Fitting an antibody to a charged helical surface

The target, a coiled coil domain-containing protein from a Gemmatimonadales bacterium, poses a problem of mixed chemistry. Its helices place arginines and lysines close to acidic side chains, with tryptophans and leucines in between. A binder must cover the nonpolar patches while accommodating charges of both signs.

Target sequence: MDEEHRKAYQDRFKARIAEWEAKLEGLSARARRAEADLRIKLQAEESELRKKLDDARARLKELQAASEDGWEDIRTGAEKMWGDLREAWDRTSRKAQGEDDPPTPGSNPGG

Starting antibody Fv: VH: QVQLQQPGAELVRPGASVKLSCKASGYTDSIYDINWFKQRPDQGLEWIGRIFLGDEIAHYNQKFKDKAILTVDRSSSTAYMQLSSLTSEDSAVYYCTRDKDPLTDPGVLDYWGQGTSVTVSS VL: DVVMTQTPLSLPVSLGDQASISCRSSQTLLNVFGETYLHWYLQKPGQSPKLLIYKVSNRHSGVPDRFSGSGSGTDFTLKISRVEAEDLGVYFCSQGLHLPATFGGGTKLEIK

A model of the two together, with the target as the first chain:
Amino acid sequence: MDEEHRKAYQDRFKARIAEWEAKLEGLSARARRAEADLRIKLQAEESELRKKLDDARARLKELQAASEDGWEDIRTGAEKMWGDLREAWDRTSRKAQGEDDPPTPGSNPGG
Amino acid sequence: QVQLQQPGAELVRPGASVKLSCKASGYTDSIYDINWFKQRPDQGLEWIGRIFLGDEIAHYNQKFKDKAILTVDRSSSTAYMQLSSLTSEDSAVYYCTRDKDPLTDPGVLDYWGQGTSVTVSS
Amino acid sequence: DVVMTQTPLSLPVSLGDQASISCRSSQTLLNVFGETYLHWYLQKPGQSPKLLIYKVSNRHSGVPDRFSGSGSGTDFTLKISRVEAEDLGVYFCSQGLHLPATFGGGTKLEIK
């Protein structure tokens, strides 16, 4: 892979990280507005995904600093890291948020 | 532009296997899934599975885990689905598809191949 | 598996009519991120399905604004404000939250 192709790959990698950060900031904002039990859950999920995003940033730095000889090995590791990240994100994004505001138990004075 | 190219038709005998191809063009990295769907006449679409090009790991609908094997050849940008032990129930159109964003928009299928019509002839 | 139930199965219209298609899921499609993974596709005769609307109400690139989606939780609606000849075909709703991904049985939009 020539230098121009490697640069383009790194630029796309960087752009994907930036887009992902933007979506994660949306989650952070929702977590701040959520009820306490849900907020704690969302903040834990956000923290885990941010760790994975930091790993992606570290891989980008390695790609940018790599010699021509080492670049392909770093790229291969980065793509396996994307697989792990994809799995973690997929599990989190597929967690259903259940009921609307359920009735409060034991709240019976008028009905 | 991303395009997914599939052969139009395959005619196969009962009990045989077939390997369907899905050639991706216009993509610039390995950060997406290829999903596979089965559509029989007058029936809905069934998700068979997906393979992530970044790590080449496949995930399957349990219904198809003994029927389908998903692979990818990254050098040719081609995903494959092998269907085994074919019967008339396997006669269908098979689509490959791509997620809009496999990391943040899984299941939003913005590119579809043209489909391969598989006919299992007794 | 999450069951997706579409009504009606067949929707005969005249060109220029408004059309409305309903989709109901057997489980909520709202995830912990506050996104609802309900999508709409159109399959014209002899073609593959094409994405129309994703996550309830977002029109895919190139989809005319006469298409709109709405709904929440388990009940969703696709509306076409003025049906044109190019809109004829089979409409599918799908859910992308629960595995396996599942589709409704389809609604055929056809001329009276």
């Amino acid at each position: 892979m020539d230098e121009e192709h490697r640069k383009a790959y790194q630029d796309r990698f960087k752009a994907r990280i930036a887009e992902w950060e933007a979506k994660l900031e949306g989650l952070s904002a929702r977590a701040r507005r959520a009820e306490a039990d849900l907020r704690i859950k969302l903040q834990a999920e956000e923290s885990e995904l941010r760790k994975k995003l930091d790993d992606a940033r570290a891989r980008l730095k390695e790609l940018q600093a790599a010699s021509e000889d080492g670049w392909e090995d770093i790229r291969t590791g980065a793509e396996k890291m994307w697989g792990d990240l994809r799995e973690a994100w997929d599990r989190t994004s597929r967690k259903a948020q259940g009921e609307d505001d359920p009735p409060t138990p034991g709240s019976n004075p008028g009905g | 532009q991303v395009q997914l190219q599939q052969p139009g038709a395959e005619l196969v005998r009962p009990g045989a296997s077939v390997k369907l191809s899905c050639k991706a063009s216009g993509y610039t990295d390995s950060i997406y899934d290829i999903n596979w769907f089965k559509q029989r006449p007058d029936q809905g679409l069934e998700w068979i599975g997906r393979i992530f090009l970044g790590d080449e790991i496949a995930h399957y609908n349990q219904k198809f885990k003994d029927k389908a094997i998903l692979t990818v050849d990254r050098s040719s940008s081609t995903a494959y689905m092998q269907l085994s032990s074919l019967t008339s129930e396997d006669s269908a159109v098979y689509y490959c598809t791509r997620d809009k964003d496999p990391l943040t928009d899984p299941g939003v299928l913005d590119y579809w191949g043209q489909g391969t019509s598989v006919t299992v002839s007794s | 598996d999450v069951v997706m139930t579409q009504t009606p199965l067949s929707l005969p219209v005249s060109l220029g009519d408004q059309a409305s298609i309903s989709c109901r899921s057997s489980q909520t499609l709202l995830n912990v991120f506050g996104e609802t993974y309900l999508h709409w596709y159109l399959q014209k005769p002899g073609q593959s399905p094409k994405l129309l609307i994703y996550k309830v109400s977002n029109r895919h690139s190139g989809v005319p604004d006469r298409f709109s989606g709405s709904g929440s939780g388990t009940d969703f609606t696709l509306k076409i404000s003025r049906v044109e000849a190019e809109d004829l075909g089979v409409y599918f709703c799908s859910q992308g939250l629960h595995l396996p991904a599942t589709f409704g049985g389809g609604t055929k939009l056809e001329i009276k």

All structures and outcomes here are computed, and no experiment supports them. H: and L: mark the antibody's heavy and light chains, each numbered sequentially, and residues without a prefix belong to the target. Each variant is built from and compared with the baseline, meaning the best design so far.

1. Q: What follows from H:I31->E in CDR-H1 together with H:R50->D in CDR-H2? A: The variant is far less likely to bind, by the model, and is dropped. In the baseline, H:I31 rests against R16 and W82, while H:R50 forms a salt bridge with D90 despite lying near the positive R86 and R94. The variant has no reliable placement on the target. An acid facing D90 plausibly turns attraction into repulsion, and glutamate is a poor cover for tryptophan, but the two effects cannot be separated.

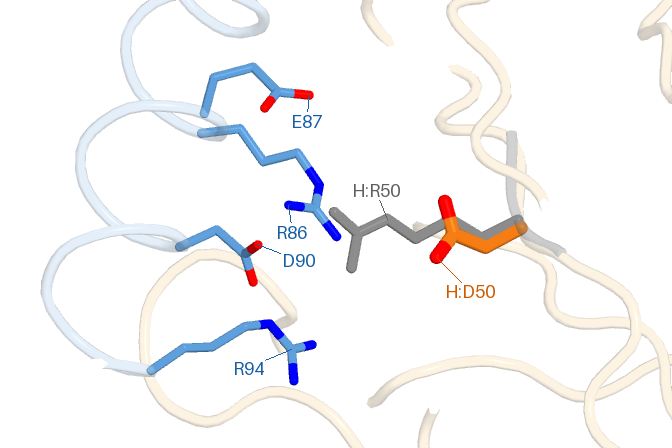
H:R50->D near R86, E87, D90 and R94, with the variant laid onto the baseline pose, the old side chain gray, the new one orange and target residues blue. Dashes in these pictures mark polar contacts in a single prediction; the text follows the consensus of the predictions, so the two can differ.

2. Q: How does the design respond to H:D33->L in CDR-H1, L:Y37->I in CDR-L1 and L:L97->F in CDR-L3? A: The set is predicted to be severely damaging. Beforehand, H:D33 pairs with R86, L:Y37 grazes S93, and L:L97 lies against R94 and A96 with a backbone hydrogen bond to R94. The model cannot place the variant with confidence. Leucine cannot replace the salt bridge, which is one possible cause, though either light-chain mutation could contribute.

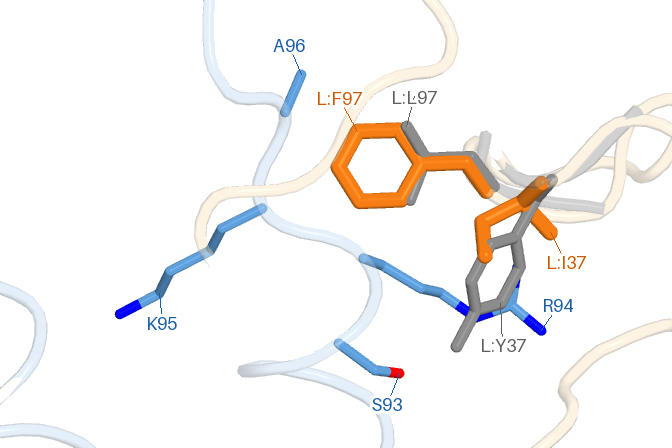
L:L97->F and L:Y37->I near S93, R94, K95 and A96, with the variant laid onto the baseline pose.

3. Q: What about H:T28->S in CDR-H1 with H:F52->N in CDR-H2? A: This variant is inferior by the computed score. H:T28 hydrogen-bonds to R12 in the baseline, and the H:F52 ring covers W82, G83 and R86. Neither replacement keeps a steady contact. The pose shifts, and H:D29 loses its salt bridges to R12 and R16, although H:D101 picks up R16. A small amide probably cannot fill the space of the ring, but the serine may share the blame.

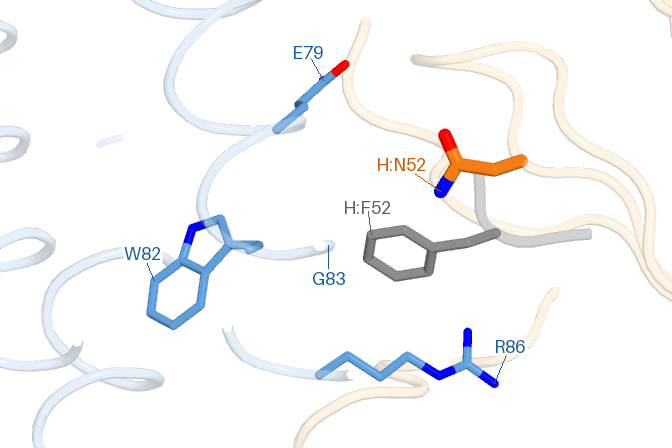
H:F52->N shown with E79, W82, G83 and R86.

4. Q: Suppose H:R50->N is paired with L:F33->Y in CDR-L1? A: Binding becomes much less likely, by the model. The baseline's L:F33 nestles among L27, L49, T92 and S93, and its backbone hydrogen-bonds to R30. No dependable pose emerges for the variant. Asparagine gives up the charge that pairs H:R50 with D90, while tyrosine brings a hydroxyl to a leucine-lined patch, and either could be costly.

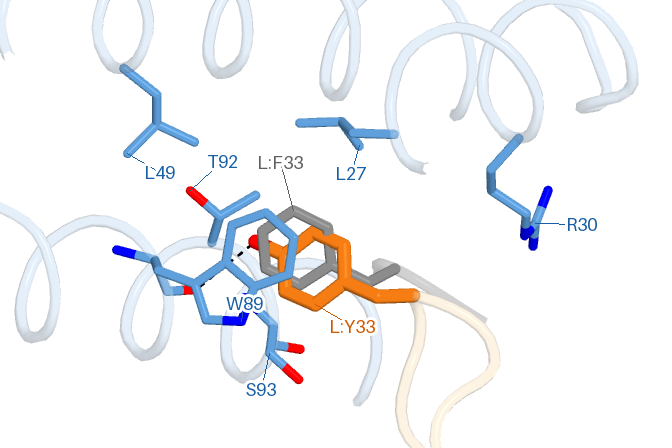
L:F33->Y shown with L27, R30, L49, W89, T92 and S93.

5. Q: What happens when L:F33->Y comes with L:N31->Q, also in CDR-L1, and L:L97->I? A: The combination is predicted to be damaging. The tyrosine leaves the leucine patch to lie against G26 and W89 and hydrogen-bond to K23. L:Q31 only brushes S93 and Q97, whereas L:N31 bonds to the S93 backbone, and L:I97 loses hold of R94. The shifted pose also breaks the bridge from H:R50 to D90. Since the tyrosine permits a pose here, H:R50->N looks the likelier cause of the collapse in variant 4.

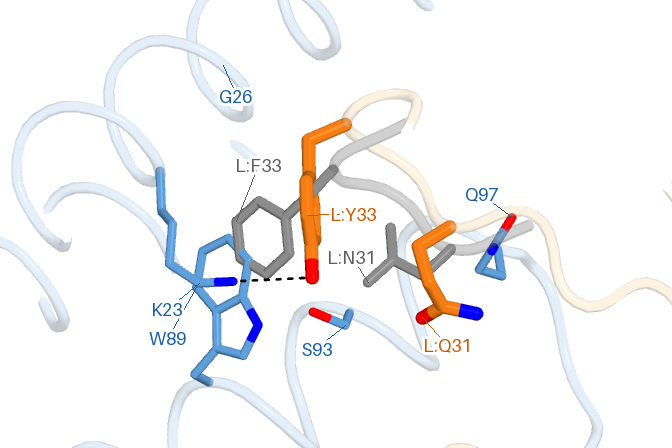
L:F33->Y and L:N31->Q near K23, G26, W89, S93 and Q97, with the old binder laid onto the new pose.

6. Q: How do H:R50->I and H:G54->T in CDR-H2 fare alongside H:D101->N in CDR-H3? A: The result is far inferior by the computed score. In the baseline, H:G54 skims E79 and K80, and H:D101 sits near the like-charged E19. Removing that repulsion might seem helpful, yet the model finds no convincing pose. Losing the partner of D90 is again a suspect, though threonine could also crowd the space that glycine leaves open.

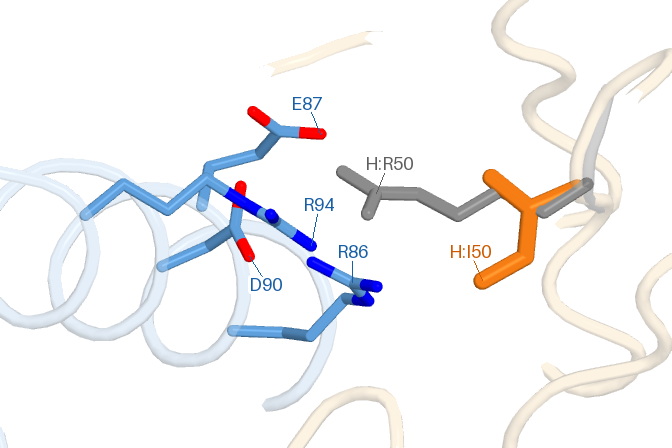
H:R50->I near R86, E87, D90 and R94, with the variant laid onto the baseline pose.

7. Q: What is the effect of H:T28->V with L:H98->F in CDR-L3? A: The pair is predicted to be tolerated, without a clear gain, so the baseline stays. Valine trades the hydrogen bond to R12 for packing against the same residue. L:F98 leans on Q97, where the histidine only grazes R94 and A96. In the shifted pose, H:D101 gains a salt bridge to R16 and H:L103 leaves W20. The hydroxyl of H:T28 therefore appears dispensable, at least in this setting.

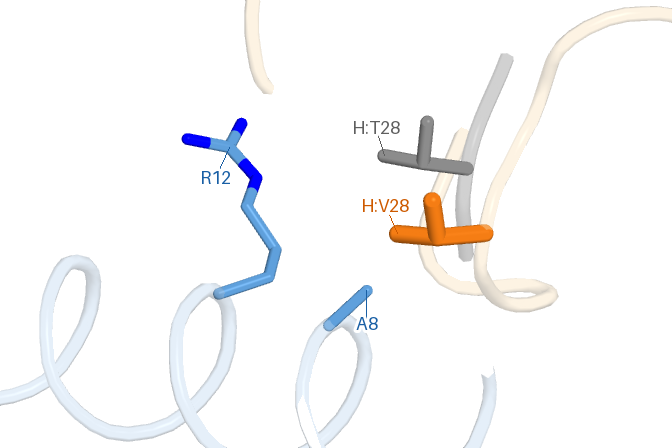
H:T28->V shown with A8 and R12.

8. Q: What does the single mutation H:S30->N in CDR-H1 do? A: It is predicted to be advantageous, and the variant becomes the baseline. Serine hardly reaches E79, but asparagine lies against it and hydrogen-bonds to it through both side chain and backbone. The longer polar group seems well suited to an exposed carboxylate, enough to outweigh the loss of packing between L:V32 and L42.

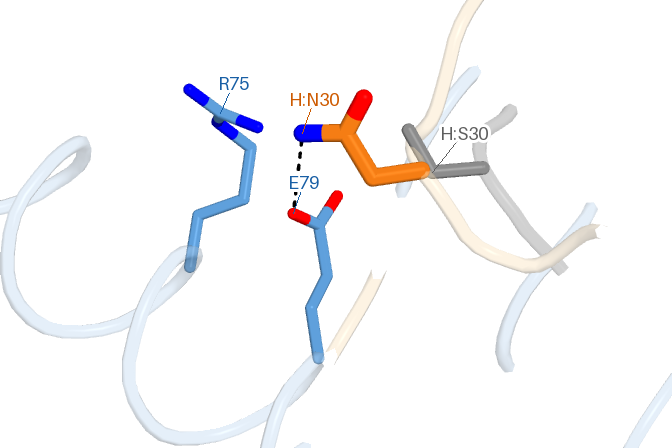
H:S30->N shown with R75 and E79.

9. Q: And H:L103->I in CDR-H3, on its own? A: The variant is about as likely to bind as the baseline, by the model, and is not kept. Leucine touches W20, W82 and R86, with a backbone hydrogen bond to W89. As the pose shifts, isoleucine touches R16, W20 and W82, and the backbone bonds to W20 instead. Both isomers cover the tryptophans, which may explain the even exchange.

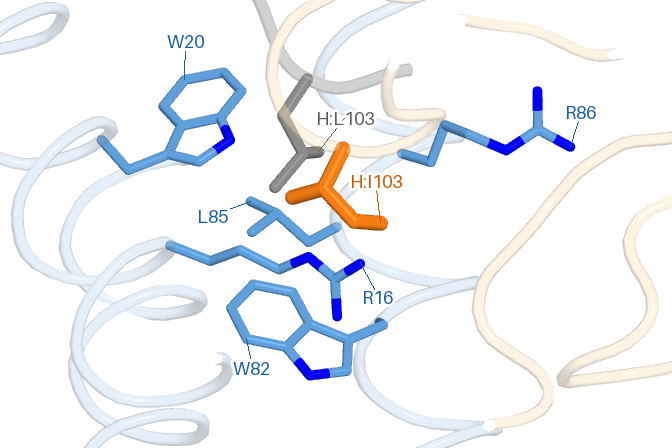
H:L103->I shown with R16, W20, W82, L85 and R86.

10. Q: What if H:L103->I is combined with H:D55->N in CDR-H2 and L:V32->N in CDR-L1? A: This variant is superior by the computed score, and all three mutations carry forward. L:V32 contacts K95 and hydrogen-bonds only through its backbone, whereas L:N32 uses its amide to bond to R30 and the T92 backbone, and also lies against L42. H:N55 loosens the contact with G83, and H:I103 settles against R16 and W82. The pose shifts, giving H:D99 a salt bridge to R86. With the isoleucine neutral alone, the new amide bonds are an attractive explanation, but neither asparagine is tested separately.

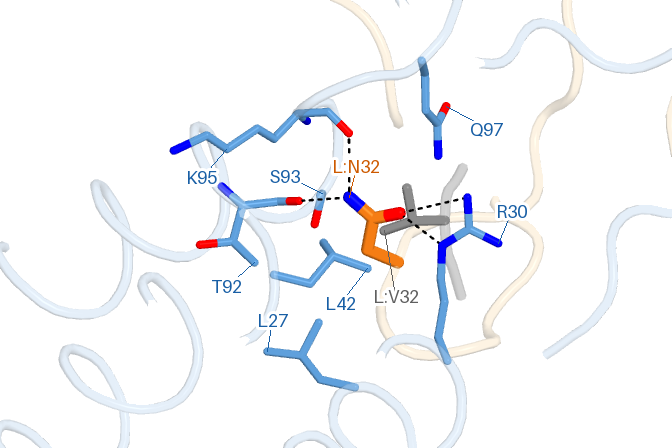
L:V32->N shown with L27, R30, L42, T92, S93, K95 and Q97.

11. Q: Where does H:D99->W in CDR-H3 lead? A: It is predicted to be very damaging and is discarded. The aspartate's salt bridge to R86 disappears, the tryptophan makes only glancing contact with R86 and D90, and the antibody adopts a different pose. Lost charge and added bulk probably both matter beside this arginine.

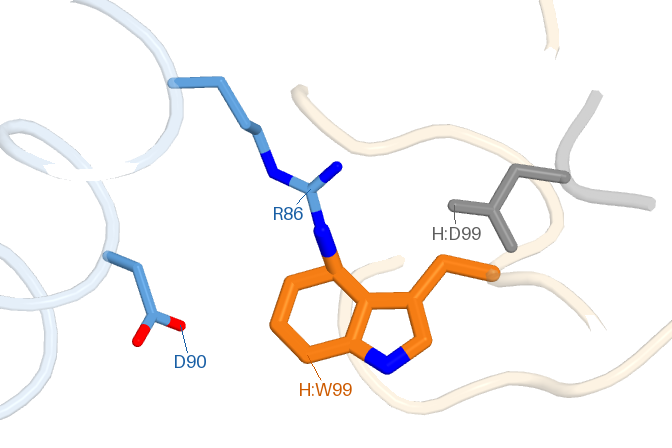
H:D99->W shown with R86 and D90.

12. Q: What comes of L:T28->S, L:L30->Y and L:N32->D, all in CDR-L1? A: Together they make binding less likely, by the model. L:T28 loses its faint contact with Q97, and neither L:L30 nor L:Y30 engages the target steadily. L:D32 gains a salt bridge to R30 but gives up L42 and the T92 backbone. The pose shifts, breaking the bridges from H:D99 to R86 and from H:D101 to R16. Aspartate cannot donate a side-chain hydrogen bond as asparagine does, which may contribute.

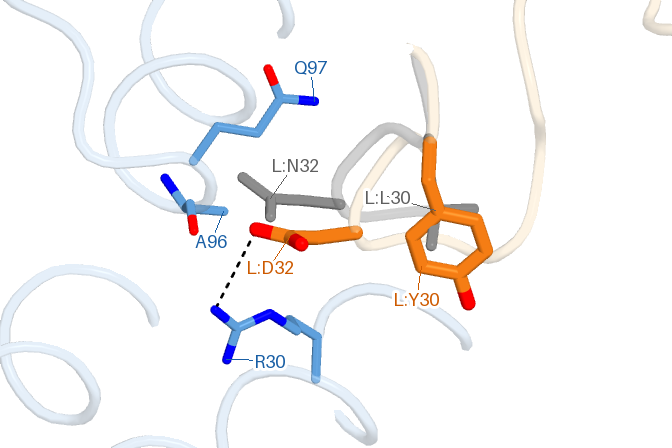
L:N32->D and L:L30->Y near R30, A96 and Q97, with the old binder laid onto the new pose.

13. Q: How does H:R50->V with H:I103->V turn out? A: By the computed score, the variant is greatly inferior. In the baseline, H:R50 bridges to D90 and lies along R86, while H:I103 covers R16 and W82. The variant yields no trustworthy pose. The shorter H:V103 may cover less surface, but the result also matches every earlier replacement of H:R50.

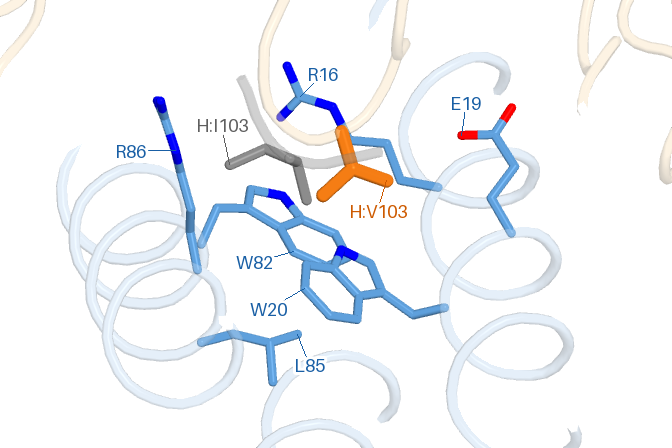
H:I103->V shown with R16, E19, W20, W82, L85 and R86.

14. Q: What does H:F52->G do by itself? A: The model makes this variant far less likely to bind. The ring's contacts with W82 and G83 vanish, and glycine supplies none. CDR-H1 suffers too, as H:T28 loses R12 and H:D29 loses Y9. Taken with variant 3, this suggests that the ring helps seat the heavy chain, with the target's G83 leaving room for it to approach the helix.

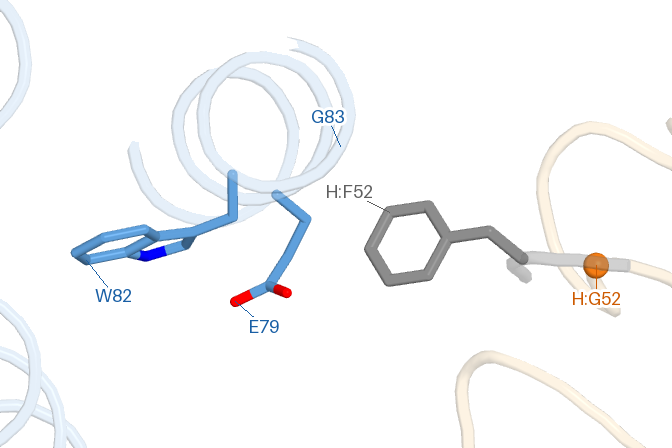
H:F52->G shown with E79, W82 and G83.

15. Q: What is the outcome of H:D33->E with H:A58->L in CDR-H2? A: The pair is predicted to be advantageous and is adopted. H:E33 preserves the salt bridge to R86 with a longer reach, while neither H:A58 nor H:L58 holds a steady target contact. Elsewhere, H:I57 meets E87 and L:N32 gains a backbone bond with S93, though H:N30 stops packing against E79. A small readjustment may be responsible, but the contacts do not reveal which mutation helps.

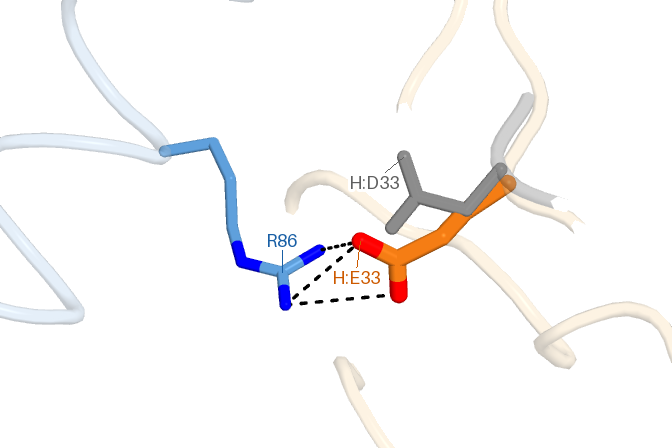
H:D33->E shown with R86.

Variant 15 is the best design overall. It carries H:S30->N, H:D33->E, H:D55->N, H:A58->L, H:L103->I and L:V32->N, has a confidently modelled interface, and is far more likely to bind than the starting antibody, by the model.

Final design: VH: QVQLQQPGAELVRPGASVKLSCKASGYTDNIYEINWFKQRPDQGLEWIGRIFLGNEILHYNQKFKDKAILTVDRSSSTAYMQLSSLTSEDSAVYYCTRDKDPITDPGVLDYWGQGTSVTVSS VL: DVVMTQTPLSLPVSLGDQASISCRSSQTLLNNFGETYLHWYLQKPGQSPKLLIYKVSNRHSGVPDRFSGSGSGTDFTLKISRVEAEDLGVYFCSQGLHLPATFGGGTKLEIK

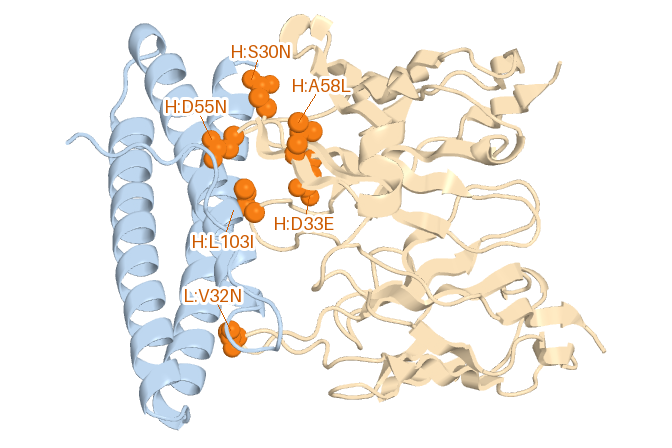
The whole final complex, with the target pale blue, the binder pale orange and side chains that differ from the start as orange spheres.

What does this target want from a binder? The predictions favor matched charges around R86 and D90: an acid at H:33 for the first and arginine at H:50 for the second. Every variant replacing H:R50 loses its pose, although each also carries other mutations. H:D29 and H:D101 supply further acids for R12 and R16.

For the nonpolar patches, the predictions favor phenylalanine at H:52 over G83, leucine or isoleucine at H:103 beside W82, and probably phenylalanine at L:33 among L27, L49 and W89. Asparagine suits H:30 near E79, though its contacts fade in the final model, and appears to suit L:32, where it reaches R30 and the target backbone. H:28 accepts threonine or valine.

The predictions argue against stripping the ring from H:52, placing tryptophan at H:99, or removing the charges at H:33 and H:50. They also caution against judging a charge by a single neighbor: the variant that gains a salt bridge through L:D32 fares worse, while H:R50 remains in the best design despite its closeness to R86.